Biochemist: The helical surface in question mixes acidic side chains with methionine and aromatic rings. How does a binder cover the greasy parts without stranding the charges away from water? The target is an HTH OST-type domain-containing protein from a Candidatus Bathyarchaeota archaeon, and the binder is a nanobody, numbered sequentially along its chain.

Target: MIGAYAIQAALADGATSTFLSYQRAVQPALPSAPSFEELQRATFRDMVKEAYKALKAEGVKDRQMCDGQIFMWLHDAYGFKASRADFKRMLIRAAEEDPEIQVSRDRSGILYVKVRSR

Starting nanobody: QVQLQESGGGLVQPGGSLRLSCAASGRTVSGNPMSWFRQAPGKEREFVAVAFAGGGSTFYADSVQGRFTVSRDDAKNTVYLQMNSLKPEDTAVYYCAIPRGVRGGRPYGYWGQGTQVTVSA

Co-folded model of the target and the binder:
Amino acid sequence: MIGAYAIQAALADGATSTFLSYQRAVQPALPSAPSFEELQRATFRDMVKEAYKALKAEGVKDRQMCDGQIFMWLHDAYGFKASRADFKRMLIRAAEEDPEIQVSRDRSGILYVKVRSR
Amino acid sequence: QVQLQESGGGLVQPGGSLRLSCAASGRTVSGNPMSWFRQAPGKEREFVAVAFAGGGSTFYADSVQGRFTVSRDDAKNTVYLQMNSLKPEDTAVYYCAIPRGVRGGRPYGYWGQGTQVTVSA
């Protein structure tokens, strides 16, 4: 399940859909400004990079840097919530959007994350 | 060693506003995501907001979205939490933090001592 903060704003439910509609109506007149959904995705990319940095500083090796490790860190640090499947989709998209984020998949379907530091 | 010190807490009426500050030692703020947490009596500590480094994004708990604003002043090595439209359920001790997860059931990372916010008619 995608977490309420990052993804629910992009999904159509009652109060969240009203908020998203208002935000879109207020912001579309600024063509260079990012959409609300783009800001949510940028936030997730920031979260992934911070999780990776913290786990590396704690000694987690690249072969251990799996989606579960990243998820648990985000849950502990920011209360992040998502289904396992939704989280994997978010990681794949983050890697597509940001060349600093690399994601690979093993034969069991587990994703591994590497963040190239600047 | 990182030291974080919150200030600006107090008693305020519902609908009021309050600005919390978190002074950090060294150059802590410029390189780290700075977070706010709160803990009400008898409840678990809960995430409130985070401001990511380098002009990065902000992220808020649903319960405070639209009412609270986190900001940072890297030059002053300080983080702020502007709290508007305060409600009695916002009553808590507020902590500034750089969380690093949980070890053995306790929060790991750098945490301030906390500042009390009380919202009461």
């Amino acid at each position: 399940m995608i977490g309420a903060y990052a993804i629910q704003a992009a999904l159509a439910d009652g109060a969240t859909s009203t908020f998203l509609s208002y935000q879109r109506a207020v912001q579309p007149a600024l063509p260079s400004a990012p959409s609300f959904e783009e800001l949510q995705r940028a936030t997730f990319r920031d979260m992934v990079k911070e999780a990776y940095k913290a786990l590396k500083a704690e000694g987690v090796k690249d072969r251990q840097m799996c989606d579960g490790q990243i998820f648990m860190w985000l849950h502990d640090a920011y209360g992040f919530k998502a289904s396992r499947a939704d989280f994997k989709r978010m990681l794949i998209r983050a890697a597509e959007e940001d060349p600093e984020i690399q994601v690979s998949r093993d034969r069991s379907g587990i994703l591994y994350v590497k963040v190239r530091s600047r | 060693q990182v030291q974080l010190q919150e200030s600006g807490g107090g008693l305020v009426q519902p609908g009021g506003s309050l600005r919390l500050s978190c002074a950090a030692s060294g150059r802590t703020v410029s390189g780290n995501p700075m977070s706010w947490f709160r803990q009400a009596p008898g409840k678990e500590r809960e995430f409130v907001a985070v401001a990511f480094a380098g002009g990065g994004s902000t992220f808020y708990a649903d319960s405070v979205q639209g009412r609270f604003t986190v900001s940072r002043d890297d030059a002053k090595n300080t983080v702020y939490l502007q709290m508007n439209s305060l409600k009695p359920e916002d009553t808590a001790v507020y902590y500034c933090a750089i969380p690093r997860g949980v070890r053995g059931g306790r929060p790991y990372g750098y945490w301030g001592q906390g500042t009390q916010v009380t919202v009461s008619a």

Structural biologist: Every structure and outcome here is a computed prediction, with no experimental measurement behind it.

Biochemist: Take tyrosine in place of the binder's Phe52, in CDR2, and isoleucine in place of Arg100, in CDR3.

Structural biologist: The starting design has no reliable placement on the target, so neither old residue has known partners. Predicted affinity falls. The mutant's placement is also uncertain, leaving no contacts to explain why.

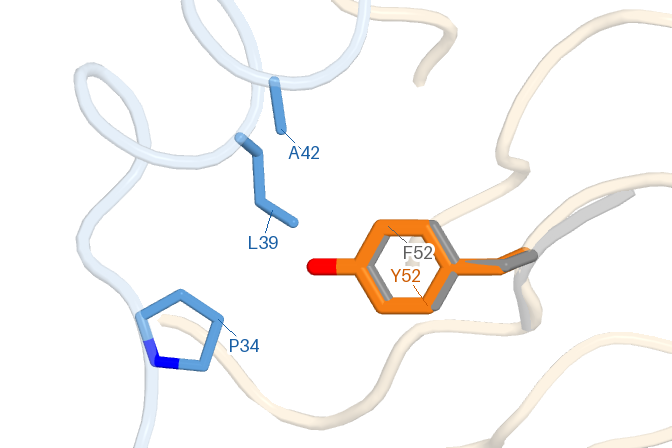
Tyrosine in place of Phe52 near target Pro34, Leu39 and Ala42, with old side chains gray, new ones orange and target residues blue. Only one of the repeated predictions is pictured each time, with dashes for its possible hydrogen bonds; the text counts only contacts that most of the models share.

Biochemist: What about glutamate in place of both Phe52 and Ser57, in CDR2?

Structural biologist: Again there are no dependable contacts to start from. The added acids are predicted to be damaging, and no clear pose emerges.

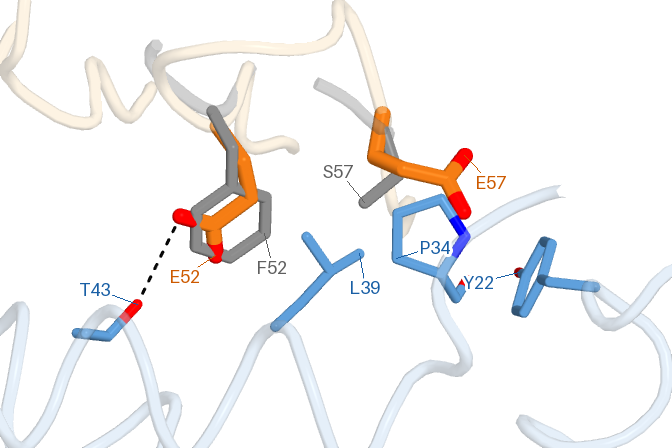
Glutamate in place of Phe52 and Ser57, with target Tyr22, Pro34, Leu39 and Thr43.

Biochemist: And tyrosine in place of Phe52 with threonine in place of Ser57?

Structural biologist: These conservative swaps come out behind in the prediction. The binding mode stays unresolved, so the cause does too.

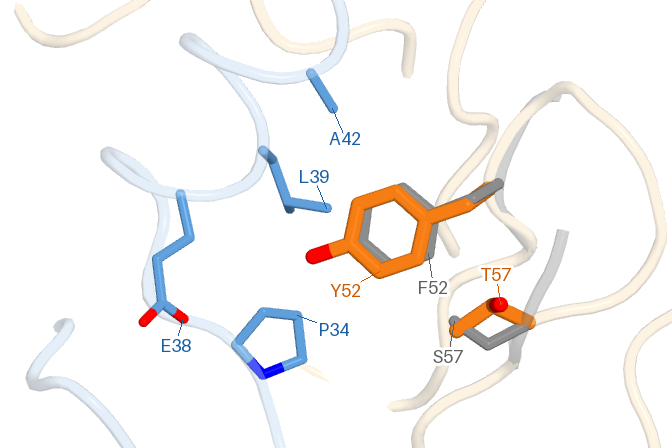
Tyrosine in place of Phe52 and threonine in place of Ser57, with target Pro34, Glu38, Leu39 and Ala42.

Biochemist: Alanine in place of Ser57, and tyrosine in place of Val102 in CDR3?

Structural biologist: Neither has established partners, and the pair is predicted to destabilize the complex. With no trustworthy pose to interpret, the starting design remains the running best.

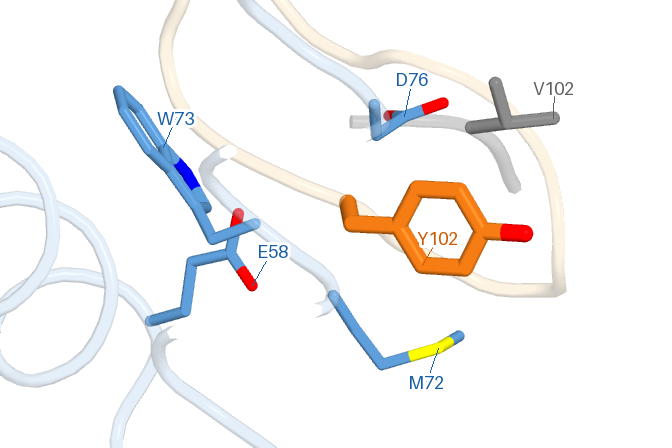
Tyrosine in place of Val102, with target Glu58, Met72, Trp73 and Asp76.

Biochemist: In CDR1, what of threonine in place of Gly31 and alanine in place of Pro33?

Structural biologist: Their old contacts are likewise unknown. Predicted affinity rises sharply, and this becomes the running best. The nanobody now has a defined pose: the backbone of Thr31 hydrogen-bonds to the target's Lys53, and Ala33 rests against the target's Glu50. Glycine is unusually flexible and proline unusually constrained, so replacing them may reshape the loop, though neither swap can be credited alone.

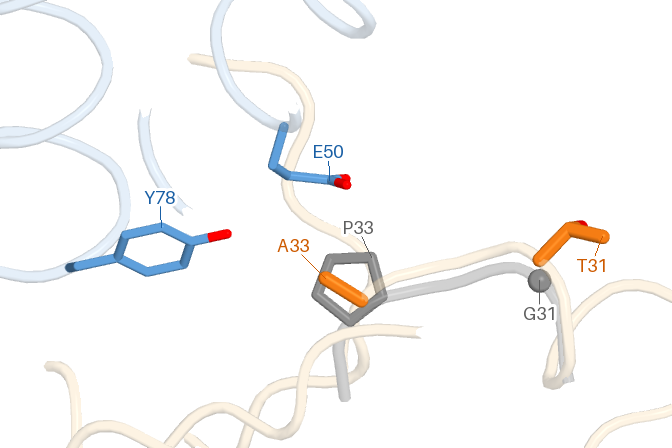
Threonine in place of Gly31 and alanine in place of Pro33, with target Glu50 and Tyr78.

Biochemist: Suppose we put glutamate in place of Asn32 and proline back in place of Ala33.

Structural biologist: Asn32 grazes the target's Lys53, and Ala33 lies against its Glu50. The mutant comes out far behind in the prediction and loses its defined pose. A disturbed CDR1 is plausible, but I can't separate the two swaps.

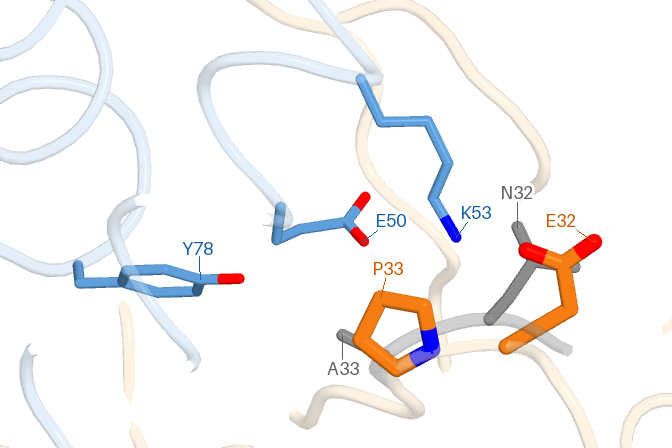
Glutamate in place of Asn32 and proline in place of Ala33, with target Glu50, Lys53 and Tyr78.

Biochemist: In CDR3, aspartate in place of Gly101 and serine in place of Tyr108?

Structural biologist: Gly101 brushes the target's Glu58 and Trp73, while Tyr108 leans on Glu58. The pair is predicted to be advantageous and carries forward. Ser108 hydrogen-bonds to Glu58, and the binder's Arg100 gains contact with the target's Ala57. Asp101 sits against Glu58, an awkward meeting of like charges that the new interactions may outweigh.

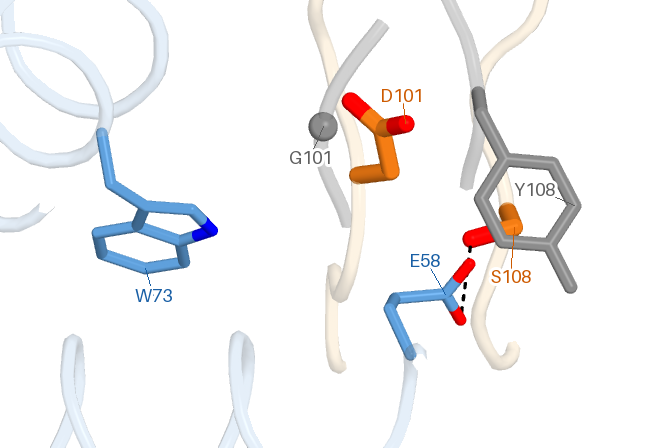
Aspartate in place of Gly101 and serine in place of Tyr108, with target Glu58 and Trp73.

Biochemist: How about isoleucine in place of Pro99, in the same loop?

Structural biologist: Pro99 makes only glancing contact with the target's Ala54 and Trp73. This single swap is predicted to stabilize the complex and joins the running best. Ile99 just reaches the target's Trp73 and Ala77, but the binder's Val102 now packs against Trp73. Meanwhile, the binder's Arg100 loses Ala57 and a backbone hydrogen bond to Trp73, and framework Phe47 loses Ala77. I infer that removing proline lets CDR3 settle differently around the tryptophan.

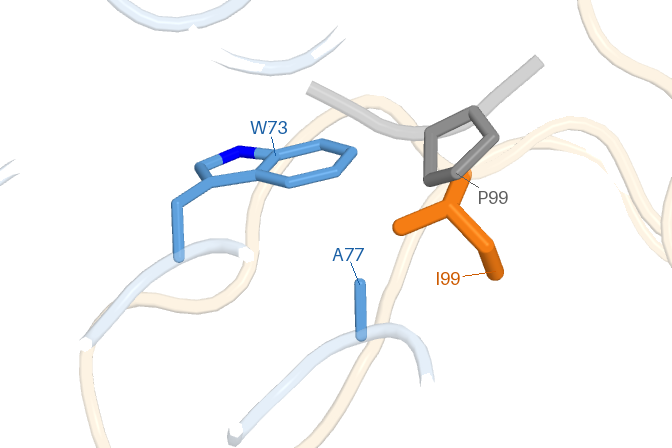
Isoleucine in place of Pro99, with target Trp73 and Ala77.

Biochemist: Asparagine in place of Ser57, together with methionine in place of Val102?

Structural biologist: Ser57 hydrogen-bonds to the target's Thr43 and Asp46, and Val102 nestles against its Trp73, Asp76 and Ala77. Predicted affinity falls steeply. The pose shifts: Asn57 keeps just a hydrogen bond to Asp46, Met102 loses Trp73, and Thr31 lets go of Lys53. Either longer side chain may be too much for a close fit.

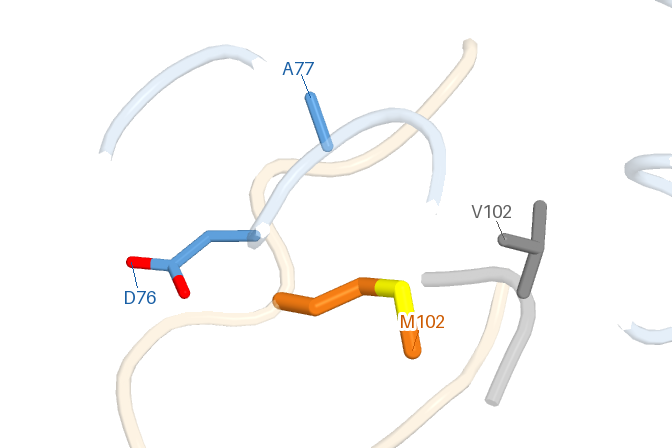
Methionine in place of Val102, with target Asp76 and Ala77.

Biochemist: Arginine in place of CDR2's Phe59, and isoleucine in place of Arg100?

Structural biologist: Phe59 covers the target's Thr43, Met47 and Tyr78, whereas Arg100 only skims its Ala54 and Glu58. The combination is predicted to be severely damaging, with no reliable pose left. Putting a charge on that largely nonpolar patch is my suspect, though the other swap could contribute.

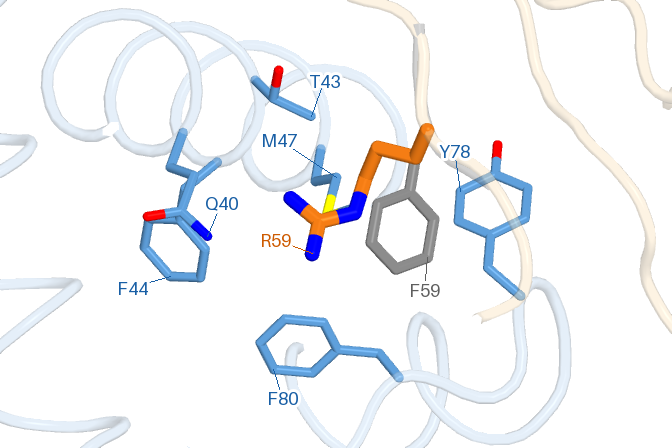
Arginine in place of Phe59, with target Thr43, Phe44, Met47, Tyr78 and Phe80.

Biochemist: What about leucine in place of both Val50 and Phe59, in CDR2?

Structural biologist: Both touch the target's Tyr78, and Phe59 also reaches Thr43 and Met47. The mutant lands far behind in the prediction, without a settled pose. Both positions stay hydrophobic, which suggests that shape matters too.

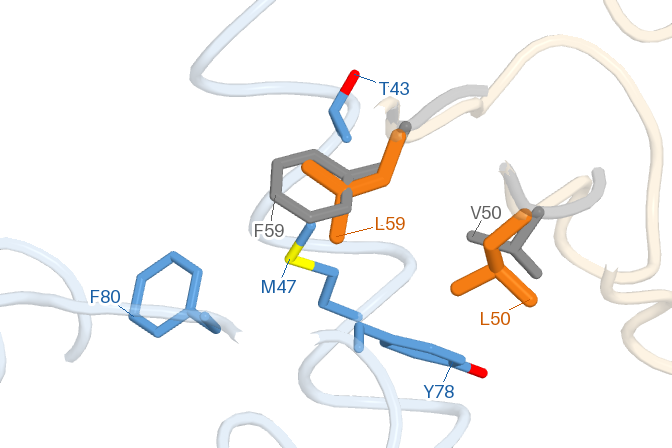
Leucine in place of Val50 and Phe59, with target Thr43, Met47, Tyr78 and Phe80.

Biochemist: Glutamate in place of Asp101?

Structural biologist: Asp101 lies near the target's negatively charged Glu58. Adding one methylene is predicted to destabilize the complex greatly, and the pose becomes uncertain. Perhaps the longer reach brings the two acids closer together.

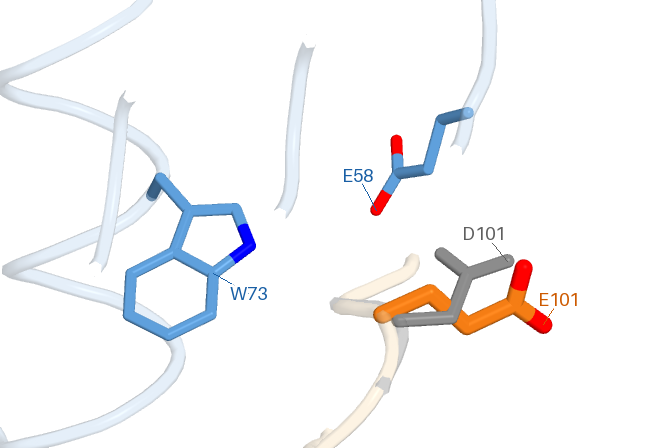
Glutamate in place of Asp101, with target Glu58 and Trp73.

Biochemist: And two reversions, proline in place of Ala33 and glycine in place of Asp101?

Structural biologist: Ala33 touches the target's Glu50, and Asp101 still neighbors Glu58. The pair is predicted to be tolerated, with about no change, so the running best stands. Pro33 keeps the Glu50 contact, and Gly101 grazes Glu58 and Trp73. The binder's Phe59 gains the target's Phe80, and Val102 gains a backbone hydrogen bond to Glu58, but the Thr31 bond to Lys53 and a salt bridge from the binder's Arg103 to Glu58 disappear. Gains and losses may cancel, and proline at 33 evidently can fit.

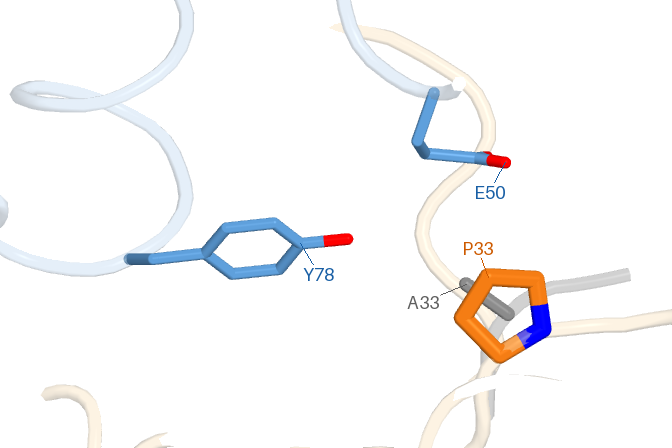
Proline in place of Ala33, with target Glu50 and Tyr78.

Biochemist: In CDR1, isoleucine in place of Val29 and glutamate in place of Asn32?

Structural biologist: Neither old residue keeps steady contact with the target. Predicted affinity rises, making this the running best. The new residues make no lasting contact either, so the interface doesn't explain the gain. Glutamate at 32 fares differently here than alongside Pro33, so its effect may depend on context.

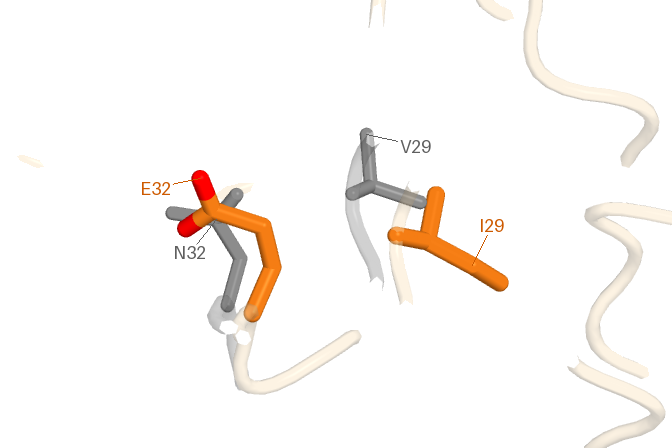
Isoleucine in place of Val29 and glutamate in place of Asn32, with no target residue near enough to draw.

Biochemist: Tyrosine in place of Phe52, with alanine in place of Gly56 in CDR2?

Structural biologist: Phe52 is wedged among the target's Asp46, Met47, Glu50 and Tyr78, while Gly56 hardly meets Asp46. These small additions are predicted to be very damaging, and no firm pose survives. The hydroxyl may lack room, or the methyl may strain the loop.

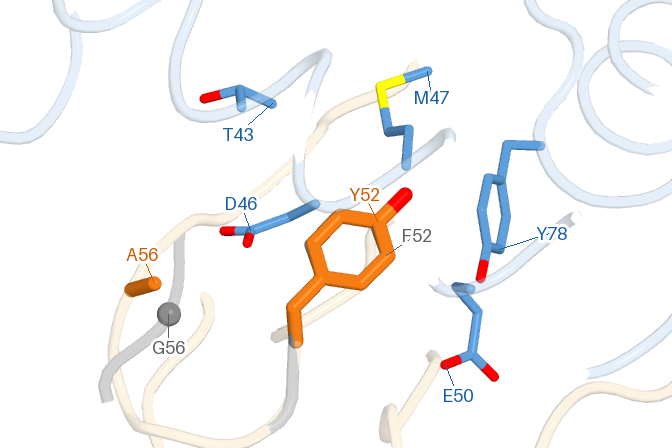
Tyrosine in place of Phe52 and alanine in place of Gly56, with target Thr43, Asp46, Met47, Glu50 and Tyr78.

Biochemist: Isoleucine in place of Phe59, by itself?

Structural biologist: Phe59 now spans the target's Thr43, Met47, Tyr78 and Phe80. Predicted affinity falls a long way. The pose shifts, and Ile59 keeps Thr43 and Met47 but loses both aromatic partners. This swap isolates the position, and suggests that a broad ring is needed to bridge the patch.

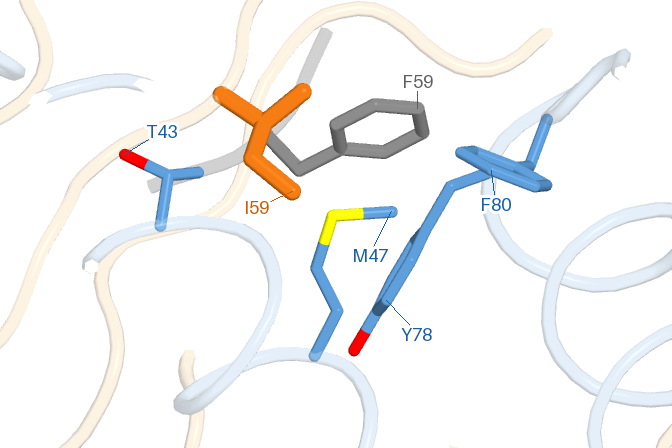
Isoleucine in place of Phe59, with target Thr43, Met47, Tyr78 and Phe80.

Biochemist: Serine in place of Val50, and histidine in place of CDR3's Arg103?

Structural biologist: Val50 presses on the target's Tyr78, and Arg103 on its Glu58. The mutant comes out well behind in the prediction. Ser50 scarcely reaches Tyr78, and His103, shorter and mostly neutral, holds no steady contact. Either loss could be responsible.

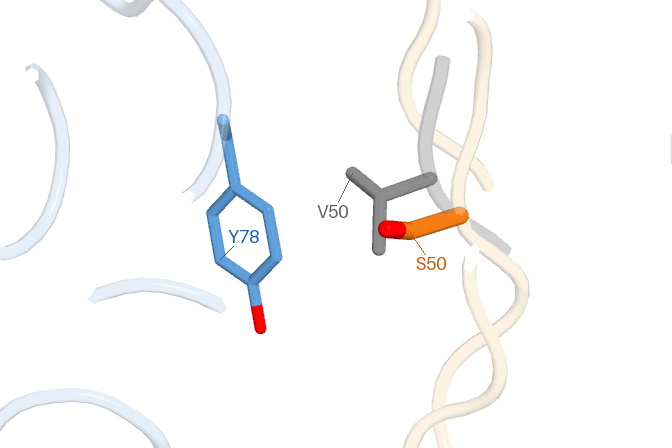
Serine in place of Val50, with target Tyr78.

Biochemist: And serine in place of Phe59, with histidine in place of Arg103?

Structural biologist: Phe59 has that same patch, from Thr43 to Phe80, and Arg103 has Glu58. The pair is predicted to destabilize the complex severely, leaving no dependable pose. That fits a need for the ring at 59, although histidine may share the blame.

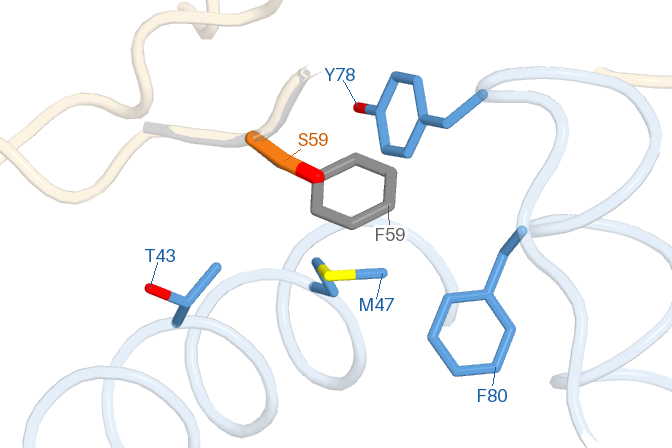
Serine in place of Phe59, with target Thr43, Met47, Tyr78 and Phe80.

Biochemist: Which design is best overall?

Structural biologist: The one carrying Ile29, Thr31, Glu32, Ala33, Ile99, Asp101 and Ser108. It comes out far ahead of the start in the prediction, with a confidently modelled interface.

Final nanobody: QVQLQESGGGLVQPGGSLRLSCAASGRTISTEAMSWFRQAPGKEREFVAVAFAGGGSTFYADSVQGRFTVSRDDAKNTVYLQMNSLKPEDTAVYYCAIIRDVRGGRPSGYWGQGTQVTVSA

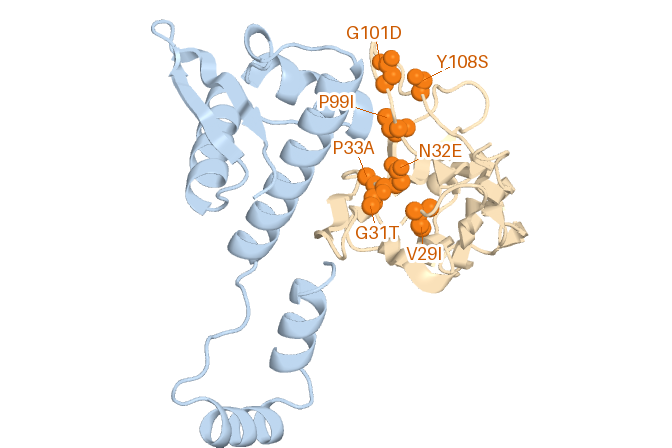
The whole final complex, with the target pale blue, the binder pale orange and side chains that differ from the start as orange spheres.

Biochemist: So what does this target want from a binder?

Structural biologist: The predictions favor hydrophobic cover for the target's Met47 and Tyr78. The binder's Phe52 and Phe59 reach both, while Phe47 and Val50 add to the packing on Tyr78. The case for an aromatic ring is clearest at 59. They also favor a small hydrogen-bonding Ser57 beside the target's Thr43 and Asp46, branched nonpolar Ile99 and Val102 against its Trp73, and a long, positive Arg103 by its Glu58. In CDR1, the favored arrangement offers the backbone of Thr31 to Lys53 and a compact residue at 33 to Glu50.

They argue against trading away the ring at 59 or lengthening the acid at 101. More tentatively, since those swaps come in pairs, avoid enlarging 52, 56, 57 or 102, or replacing Val50 or Arg103. Whether any of these designs really binds remains unknown.